# Reshaping a minibinder against FMN reductase (NADPH)

Target, FMN reductase (NADPH): MPKLLALTGSPSAQSRTAVVADHVLRRLSHSGFETAHLAVRDLPAADLLAARRGEPEIRRALEAVAEADGLVIATPVYKASYTGLLKAFLDLLPQDGLAGKTILPLATGGSLAHVLTIDYALRPVLAALGARHVTAGRFVLDSSVERGAGPDRLRPEAELDLYQAVDEFSDALRVSGAAALSPAP

Starting minibinder: GEIDWDNLPDSEDGRVVFIERAMRLAVEKHRPELDRMSLEERLAFAEEQAPEIEARVEAIAEARRQ

A model of the two together, with the target as the first chain:
Amino acid sequence: MPKLLALTGSPSAQSRTAVVADHVLRRLSHSGFETAHLAVRDLPAADLLAARRGEPEIRRALEAVAEADGLVIATPVYKASYTGLLKAFLDLLPQDGLAGKTILPLATGGSLAHVLTIDYALRPVLAALGARHVTAGRFVLDSSVERGAGPDRLRPEAELDLYQAVDEFSDALRVSGAAALSPAP
Amino acid sequence: GEIDWDNLPDSEDGRVVFIERAMRLAVEKHRPELDRMSLEERLAFAEEQAPEIEARVEAIAEARRQ
């Protein structure tokens, strides 16, 4: 059973990025995957910024990444890029720490002008960490997330489009696992 | 893929998703040029491309109302 980890880079607990990640994890969980969520904001900030890989909460977070077969990496767009908070965590991964993993990159933002964040800011860092299996992902406009008095959720059409990206990610996971289980002599 | 302007959704939610998809396709179409651009040039591309797509969607939607 593939282990999947959502890694979110928003500093806000009430972020639209978290709403998007929750939709993804629910879809994946209903498809039978083992899922967990690591919000980088929940890590002890002083230890994170001082790169204290040995501290228990930091070490457990790094181990969760190491054990995951697939990652959903979701970030709001800050200054045309992923957040500094996400980068502080990614900086702690070992060399090639994303090797062998299938990755679904997601970004949220207020303007379509930020669509390039995934391909030209995030993807190069993932590649430097050894990622070879990064699916197309999605940029989700903030306006696609309903934030009212009730529970936050994606509008129906945005949810359907997001699920296409999730299903592509699931298929990529299964192809990777199938190749590993059926090696040619 | 090409943008399917002939099948623009009627709903506002569907149009937002259509615009997002259109922008992804525009990025794909211009990838060789984008790969050679500076960060500043990439931002300018996106800031010009997004309103053009939005304006075309609005023009098609307006024509349907008439």

All structures and binding outcomes here are computed, not measured in an assay.

## The binder's first helix

What does the binder mutation pair p.Glu20Lys/p.Leu34Tyr do?

Prediction: Computed binding goes down, so the starting design remains the incumbent. Lys20 replaces a like-charge pairing with target Asp161 by a salt bridge, and hydrogen-bonds to the target backbone at Phe139 instead of Leu141. Tyr34 only grazes target Leu116 and Tyr120, where leucine packed, and binder Arg24 and Arg31 lose their salt bridges. These losses may outweigh the gain.

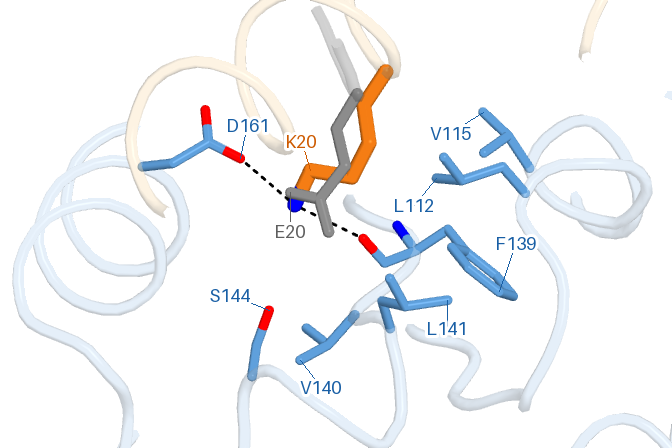
Mutation p.Glu20Lys near target Phe139, Leu141 and Asp161, with the old side chain gray, the new one orange and target residues blue. These views use one predicted model apiece and draw its polar contacts as dashes; some don't hold up in repeat predictions, and the text doesn't count them.

How does p.Leu34Thr fare?

Prediction: It is far less likely to bind, by the model. Leu34 rests against target Leu116 and Tyr120, whereas the threonine candidate cannot be placed reliably. A shorter, more polar side chain probably covers this hydrophobic patch poorly.

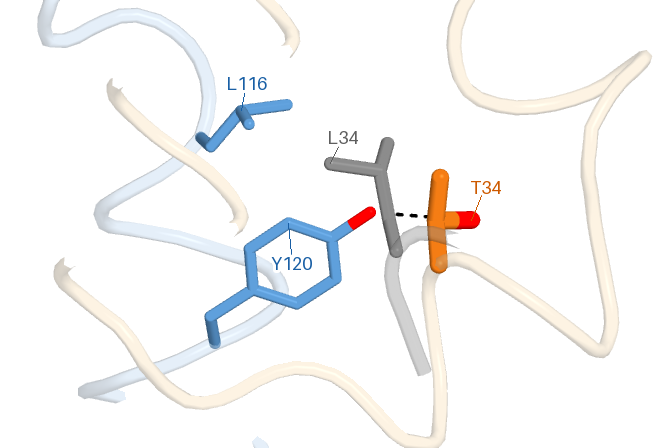
Mutation p.Leu34Thr beside target Leu116 and Tyr120.

What follows from p.Gly14Glu/p.Val17Ala?

Prediction: The pair is expected to be harmful. Val17 spans target Glu157, Ala158 and Asp161, but alanine reaches only Glu157. Glu14 also brings a negative charge beside that glutamate, which glycine merely brushed. Lost packing, repulsion or both could be responsible.

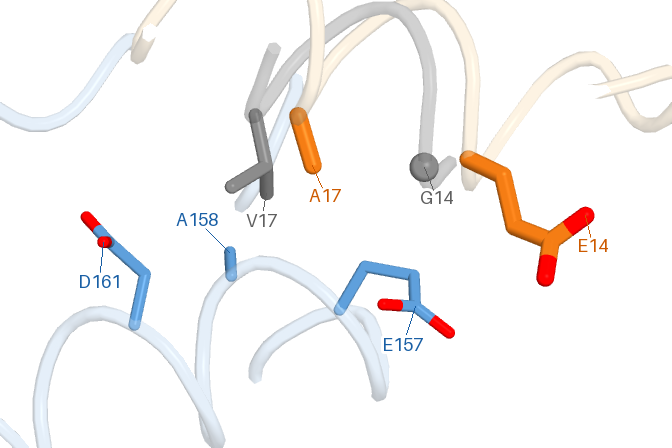
Mutations p.Gly14Glu/p.Val17Ala facing target Glu157, Ala158 and Asp161.

What happens with p.Asp35Glu?

Prediction: Computed binding holds about level, and the incumbent stays. The longer acid keeps the hydrogen bond to target Tyr120 and adds packing there, while binder Arg42 loses touch with target Leu116. Either acid seems to suit this position.

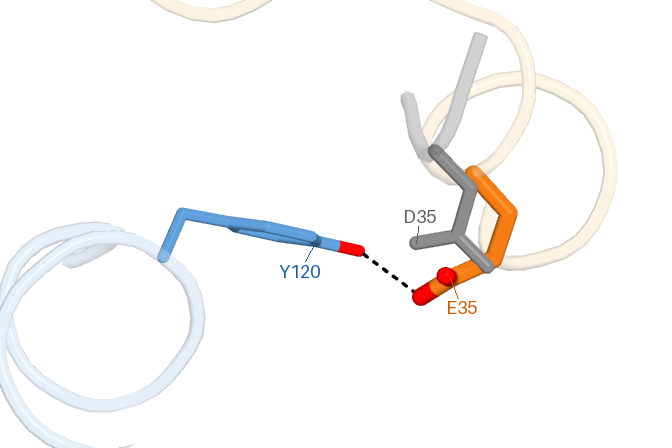
Mutation p.Asp35Glu next to target Tyr120.

How does p.Gly14Asp/p.Val17Ala/p.Glu20Arg compare?

Prediction: This candidate is less likely to bind, by the model. Arg20 trades glutamate's contacts with target Leu141 for a hydrogen bond to Ser144 and a salt bridge with Asp161. Binder Asp14 finds no lasting partner, and Ala17 again gives up target Ala158 and Asp161. The new charge pair apparently cannot compensate for the other changes.

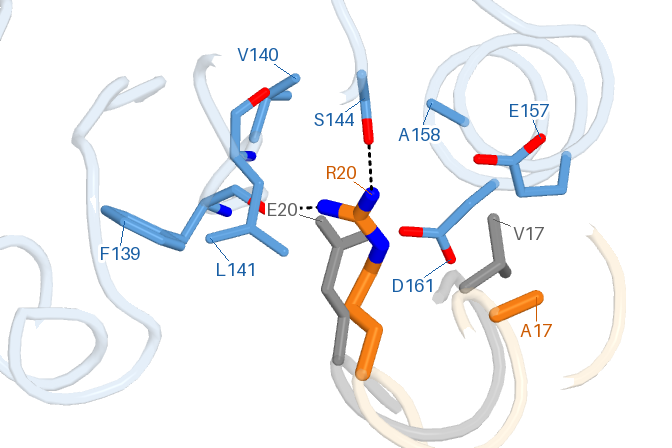
Mutations p.Val17Ala/p.Glu20Arg near target Leu141, Ser144, Glu157 and Asp161.

## Around target Leu112, Leu116 and Leu141

What is the effect of p.Val16Thr/p.Val27Ile/p.Glu28Arg?

Prediction: Computed binding goes up, and all three mutations enter the incumbent. Thr16 settles against target Leu141, which valine only skimmed. Ile27 keeps target Leu116 and extends to Val115, while binder Arg28, like the glutamate before it, has no persistent target contact. Fuller hydrophobic packing may explain the gain, despite a lost salt bridge between binder Arg24 and target Asp161, but no single mutation can take the credit.

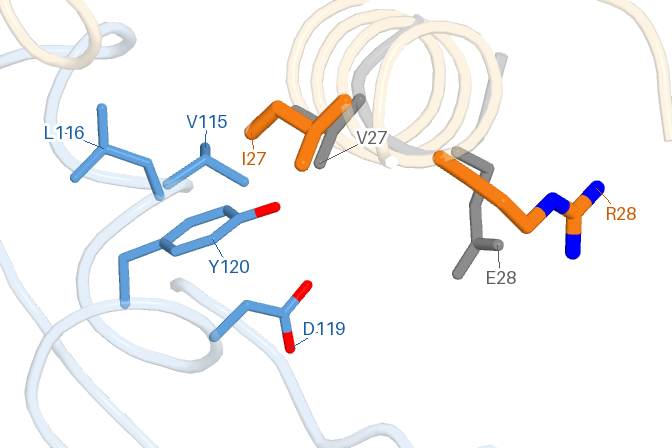
Mutations p.Val27Ile/p.Glu28Arg with target Val115, Leu116, Asp119 and Tyr120.

Where does p.Leu34Ala/p.Arg42Val/p.Ala50Met lead?

Prediction: The set is expected to be very harmful, and no trustworthy complex emerges. In the incumbent, Leu34 and Arg42 lean on target Tyr120, and Ala50 lies against target Leu112 and Ala113. Shortening the first two may uncover the tyrosine, while methionine may crowd the space alanine fits.

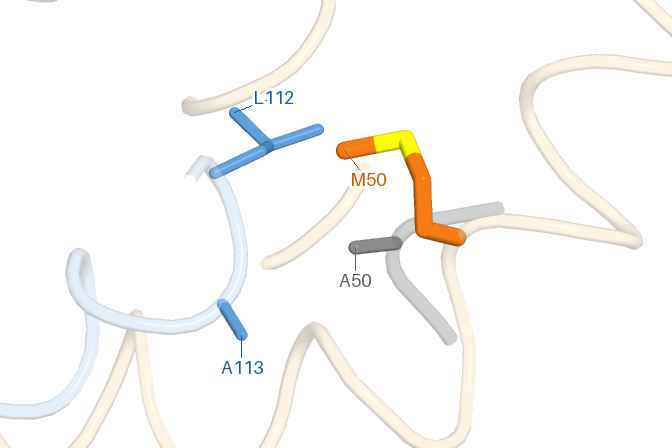
Mutation p.Ala50Met, overlaid on the earlier design's pose, by target Leu112 and Ala113.

What does p.Val17Ala/p.Ala46Arg do?

Prediction: Computed binding drops sharply, leaving the binder's placement uncertain. Ala46, on the binder's second helix, sits against target Ala113 and Leu116, where a long, charged arginine plausibly fits badly. Trimming Val17 may also cost packing around target Ala158.

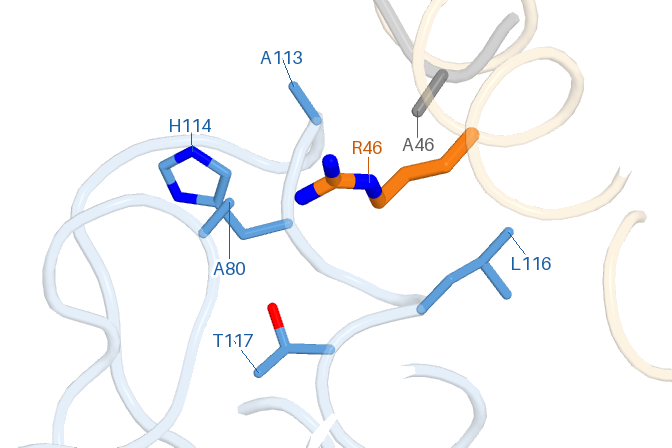
Mutation p.Ala46Arg among target Ala80, Ala113 and Leu116.

How does p.Glu20Asn/p.Met23Trp fare?

Prediction: It is less likely to bind, by the model. Asn20 leaves target Leu141 to touch Leu112 and hydrogen-bond to the Phe139 backbone. Trp23 keeps methionine's contacts with target Leu112 and Val115 and adds a hydrogen bond to the Leu112 backbone. Binder Thr16 and Ile19 also come away from Leu141, so uncovering that target leucine may be the cost.

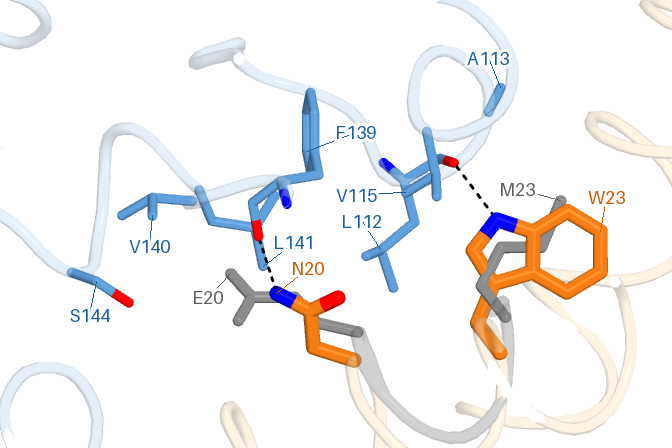
Mutations p.Glu20Asn/p.Met23Trp near target Leu112, Val115, Phe139 and Leu141.

What comes of p.Val17Ala/p.Leu34Pro/p.Asp35Asn?

Prediction: Computed binding falls steeply, with no dependable arrangement to inspect. The incumbent's Leu34 and Asp35 both engage target Tyr120, and its Val17 covers target Glu157, Ala158 and Asp161. Both sites may suffer, and proline could also distort the first helix.

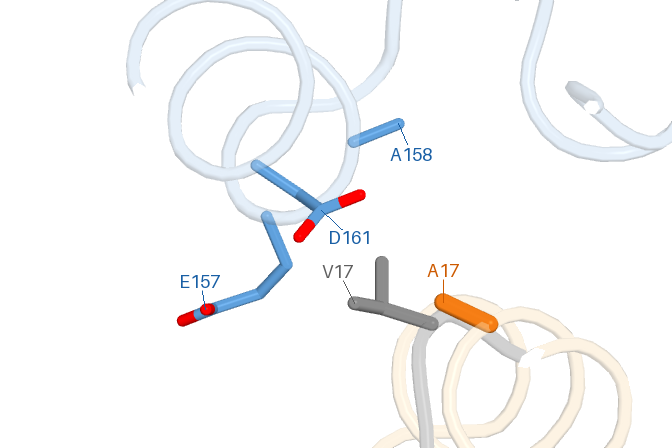
Mutation p.Val17Ala, superimposed on the earlier design's pose, opposite target Glu157, Ala158 and Asp161.

What happens with p.Glu20Val?

Prediction: It is expected to be helpful, and Val20 joins the incumbent. Glutamate touched target Leu141 and hydrogen-bonded to its backbone, but sat near the negative Asp161. Valine forgoes that bond and nestles among target Leu112, Phe139 and Leu141. The lysine, arginine and asparagine candidates also removed the acid yet lost ground, albeit alongside other mutations, which suggests that nonpolar fit matters beyond relieving repulsion.

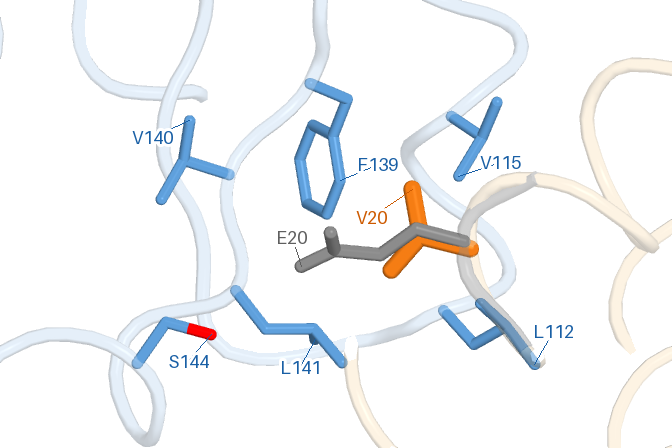
Mutation p.Glu20Val amid target Leu112, Phe139 and Leu141.

## The edges of the interface and the second helix

How does p.Asp13Glu/p.Val17Arg/p.Leu34Tyr compare?

Prediction: It is much less likely to bind, by the model, and finds no convincing position. In the incumbent, Asp13 touches target Arg155 and hydrogen-bonds to the Glu157 backbone, Val17 sits on the same target stretch, and Leu34 meets target Tyr120. Larger side chains might disturb both ends of the interface, though their effects cannot be separated.

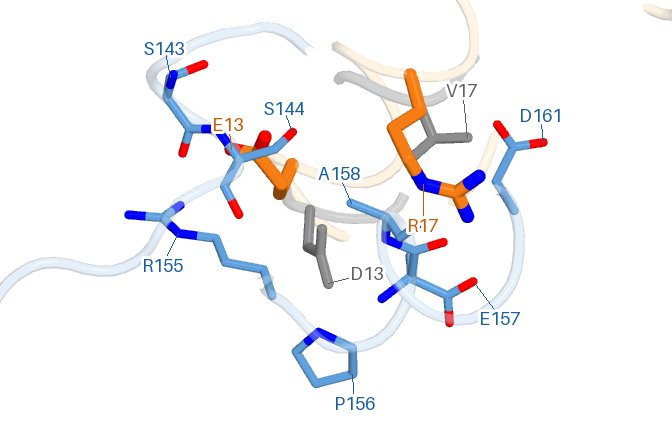
Mutations p.Asp13Glu/p.Val17Arg, overlaid on the earlier design's pose, near target Arg155, Glu157 and Asp161.

What does p.Ala59Glu do?

Prediction: It is expected to be harmless but brings no clear gain, so it is not kept. Neither alanine nor glutamate at this second-helix position stays in contact with the target, which probably explains the indifference.

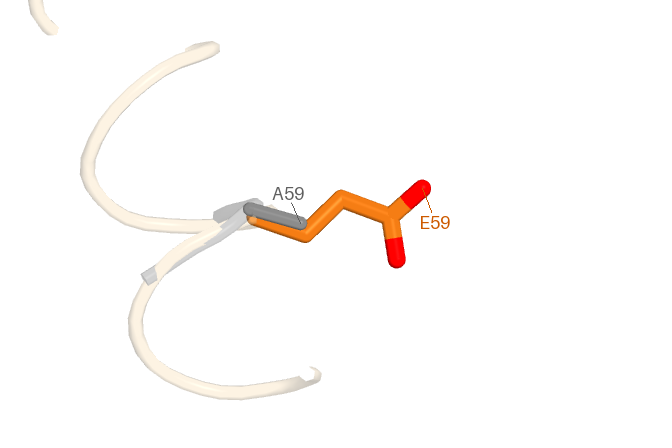
Mutation p.Ala59Glu, with no target residue near enough to draw.

What follows from p.Ile19Met/p.Phe45Trp?

Prediction: Computed binding rises, and the pair is carried forward. Met19 lies against target Leu112 as isoleucine did, and neither aromatic residue at binder position 45 steadily engages the target. Binder Ile53 gains contact with Leu112, while binder Leu43 leaves target Leu116. The helices may settle differently, but the contacts do not clearly explain the gain.

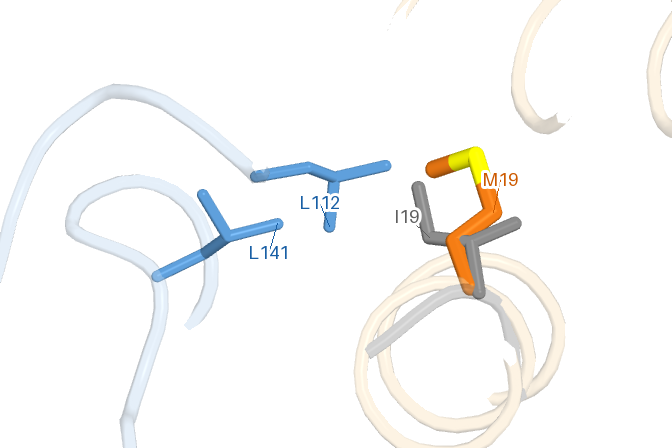
Mutation p.Ile19Met beside target Leu112 and Leu141.

What is the effect of p.Arg31Tyr?

Prediction: Computed binding is essentially unchanged, and the incumbent keeps arginine. Tyrosine exchanges the salt bridge with target Asp119 for a hydrogen bond and adds packing against target Tyr120. Binder Arg24 leaves target Arg138 and forms its own salt bridge with Asp119, perhaps balancing the trade.

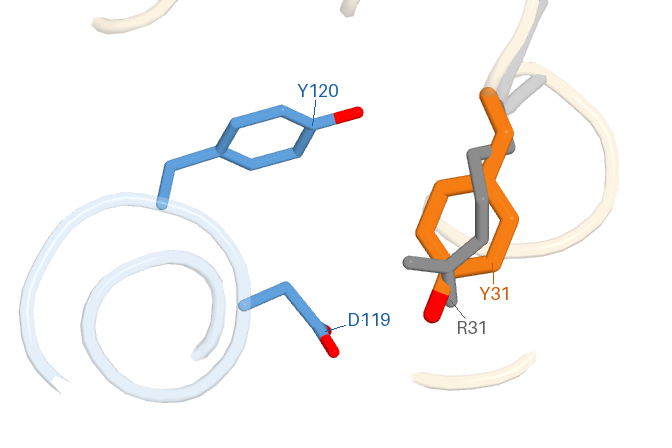
Mutation p.Arg31Tyr by target Asp119 and Tyr120.

## The whole interface

The best design carries p.Val16Thr/p.Ile19Met/p.Glu20Val/p.Val27Ile/p.Glu28Arg/p.Phe45Trp. By the model, it is far more likely to bind than the starting design, and its interface is predicted with confidence.

Final minibinder: GEIDWDNLPDSEDGRTVFMVRAMRLAIRKHRPELDRMSLEERLAWAEEQAPEIEARVEAIAEARRQ

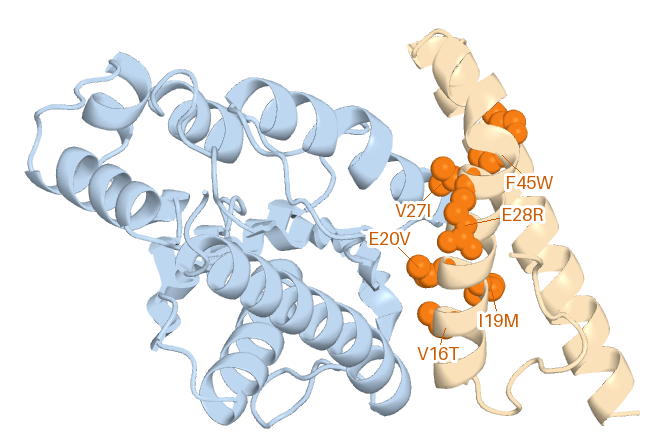
The whole final complex, with the target pale blue, the binder pale orange and side chains that differ from the start as orange spheres.

What does this target want from a binder?

The predictions favor a nonpolar face over target Leu112, Val115, Leu116, Phe139 and Leu141. Binder Met19, Val20, Met23 and Ile27 supply it, flanked by Thr16, and the clearest evidence is for a compact hydrophobic residue at position 20.

At one end, they favor binder Leu34 against target Tyr120, with either acid at position 35 and arginine or tyrosine at 31 to engage target Asp119. At the other, they favor keeping binder Asp13 and Val17 against the stretch around target Glu157. Small residues at binder positions 46 and 50 appear to suit the close approach to target Ala113.

The predictions argue most directly against threonine at binder position 34. Candidates that otherwise replace Leu34, shrink or enlarge Val17, put lysine, arginine or asparagine at 20, or add bulk at 46 or 50 also lose computed binding, though each carries several mutations. Added salt bridges and hydrogen bonds seem a poor exchange when they come at the cost of hydrophobic packing.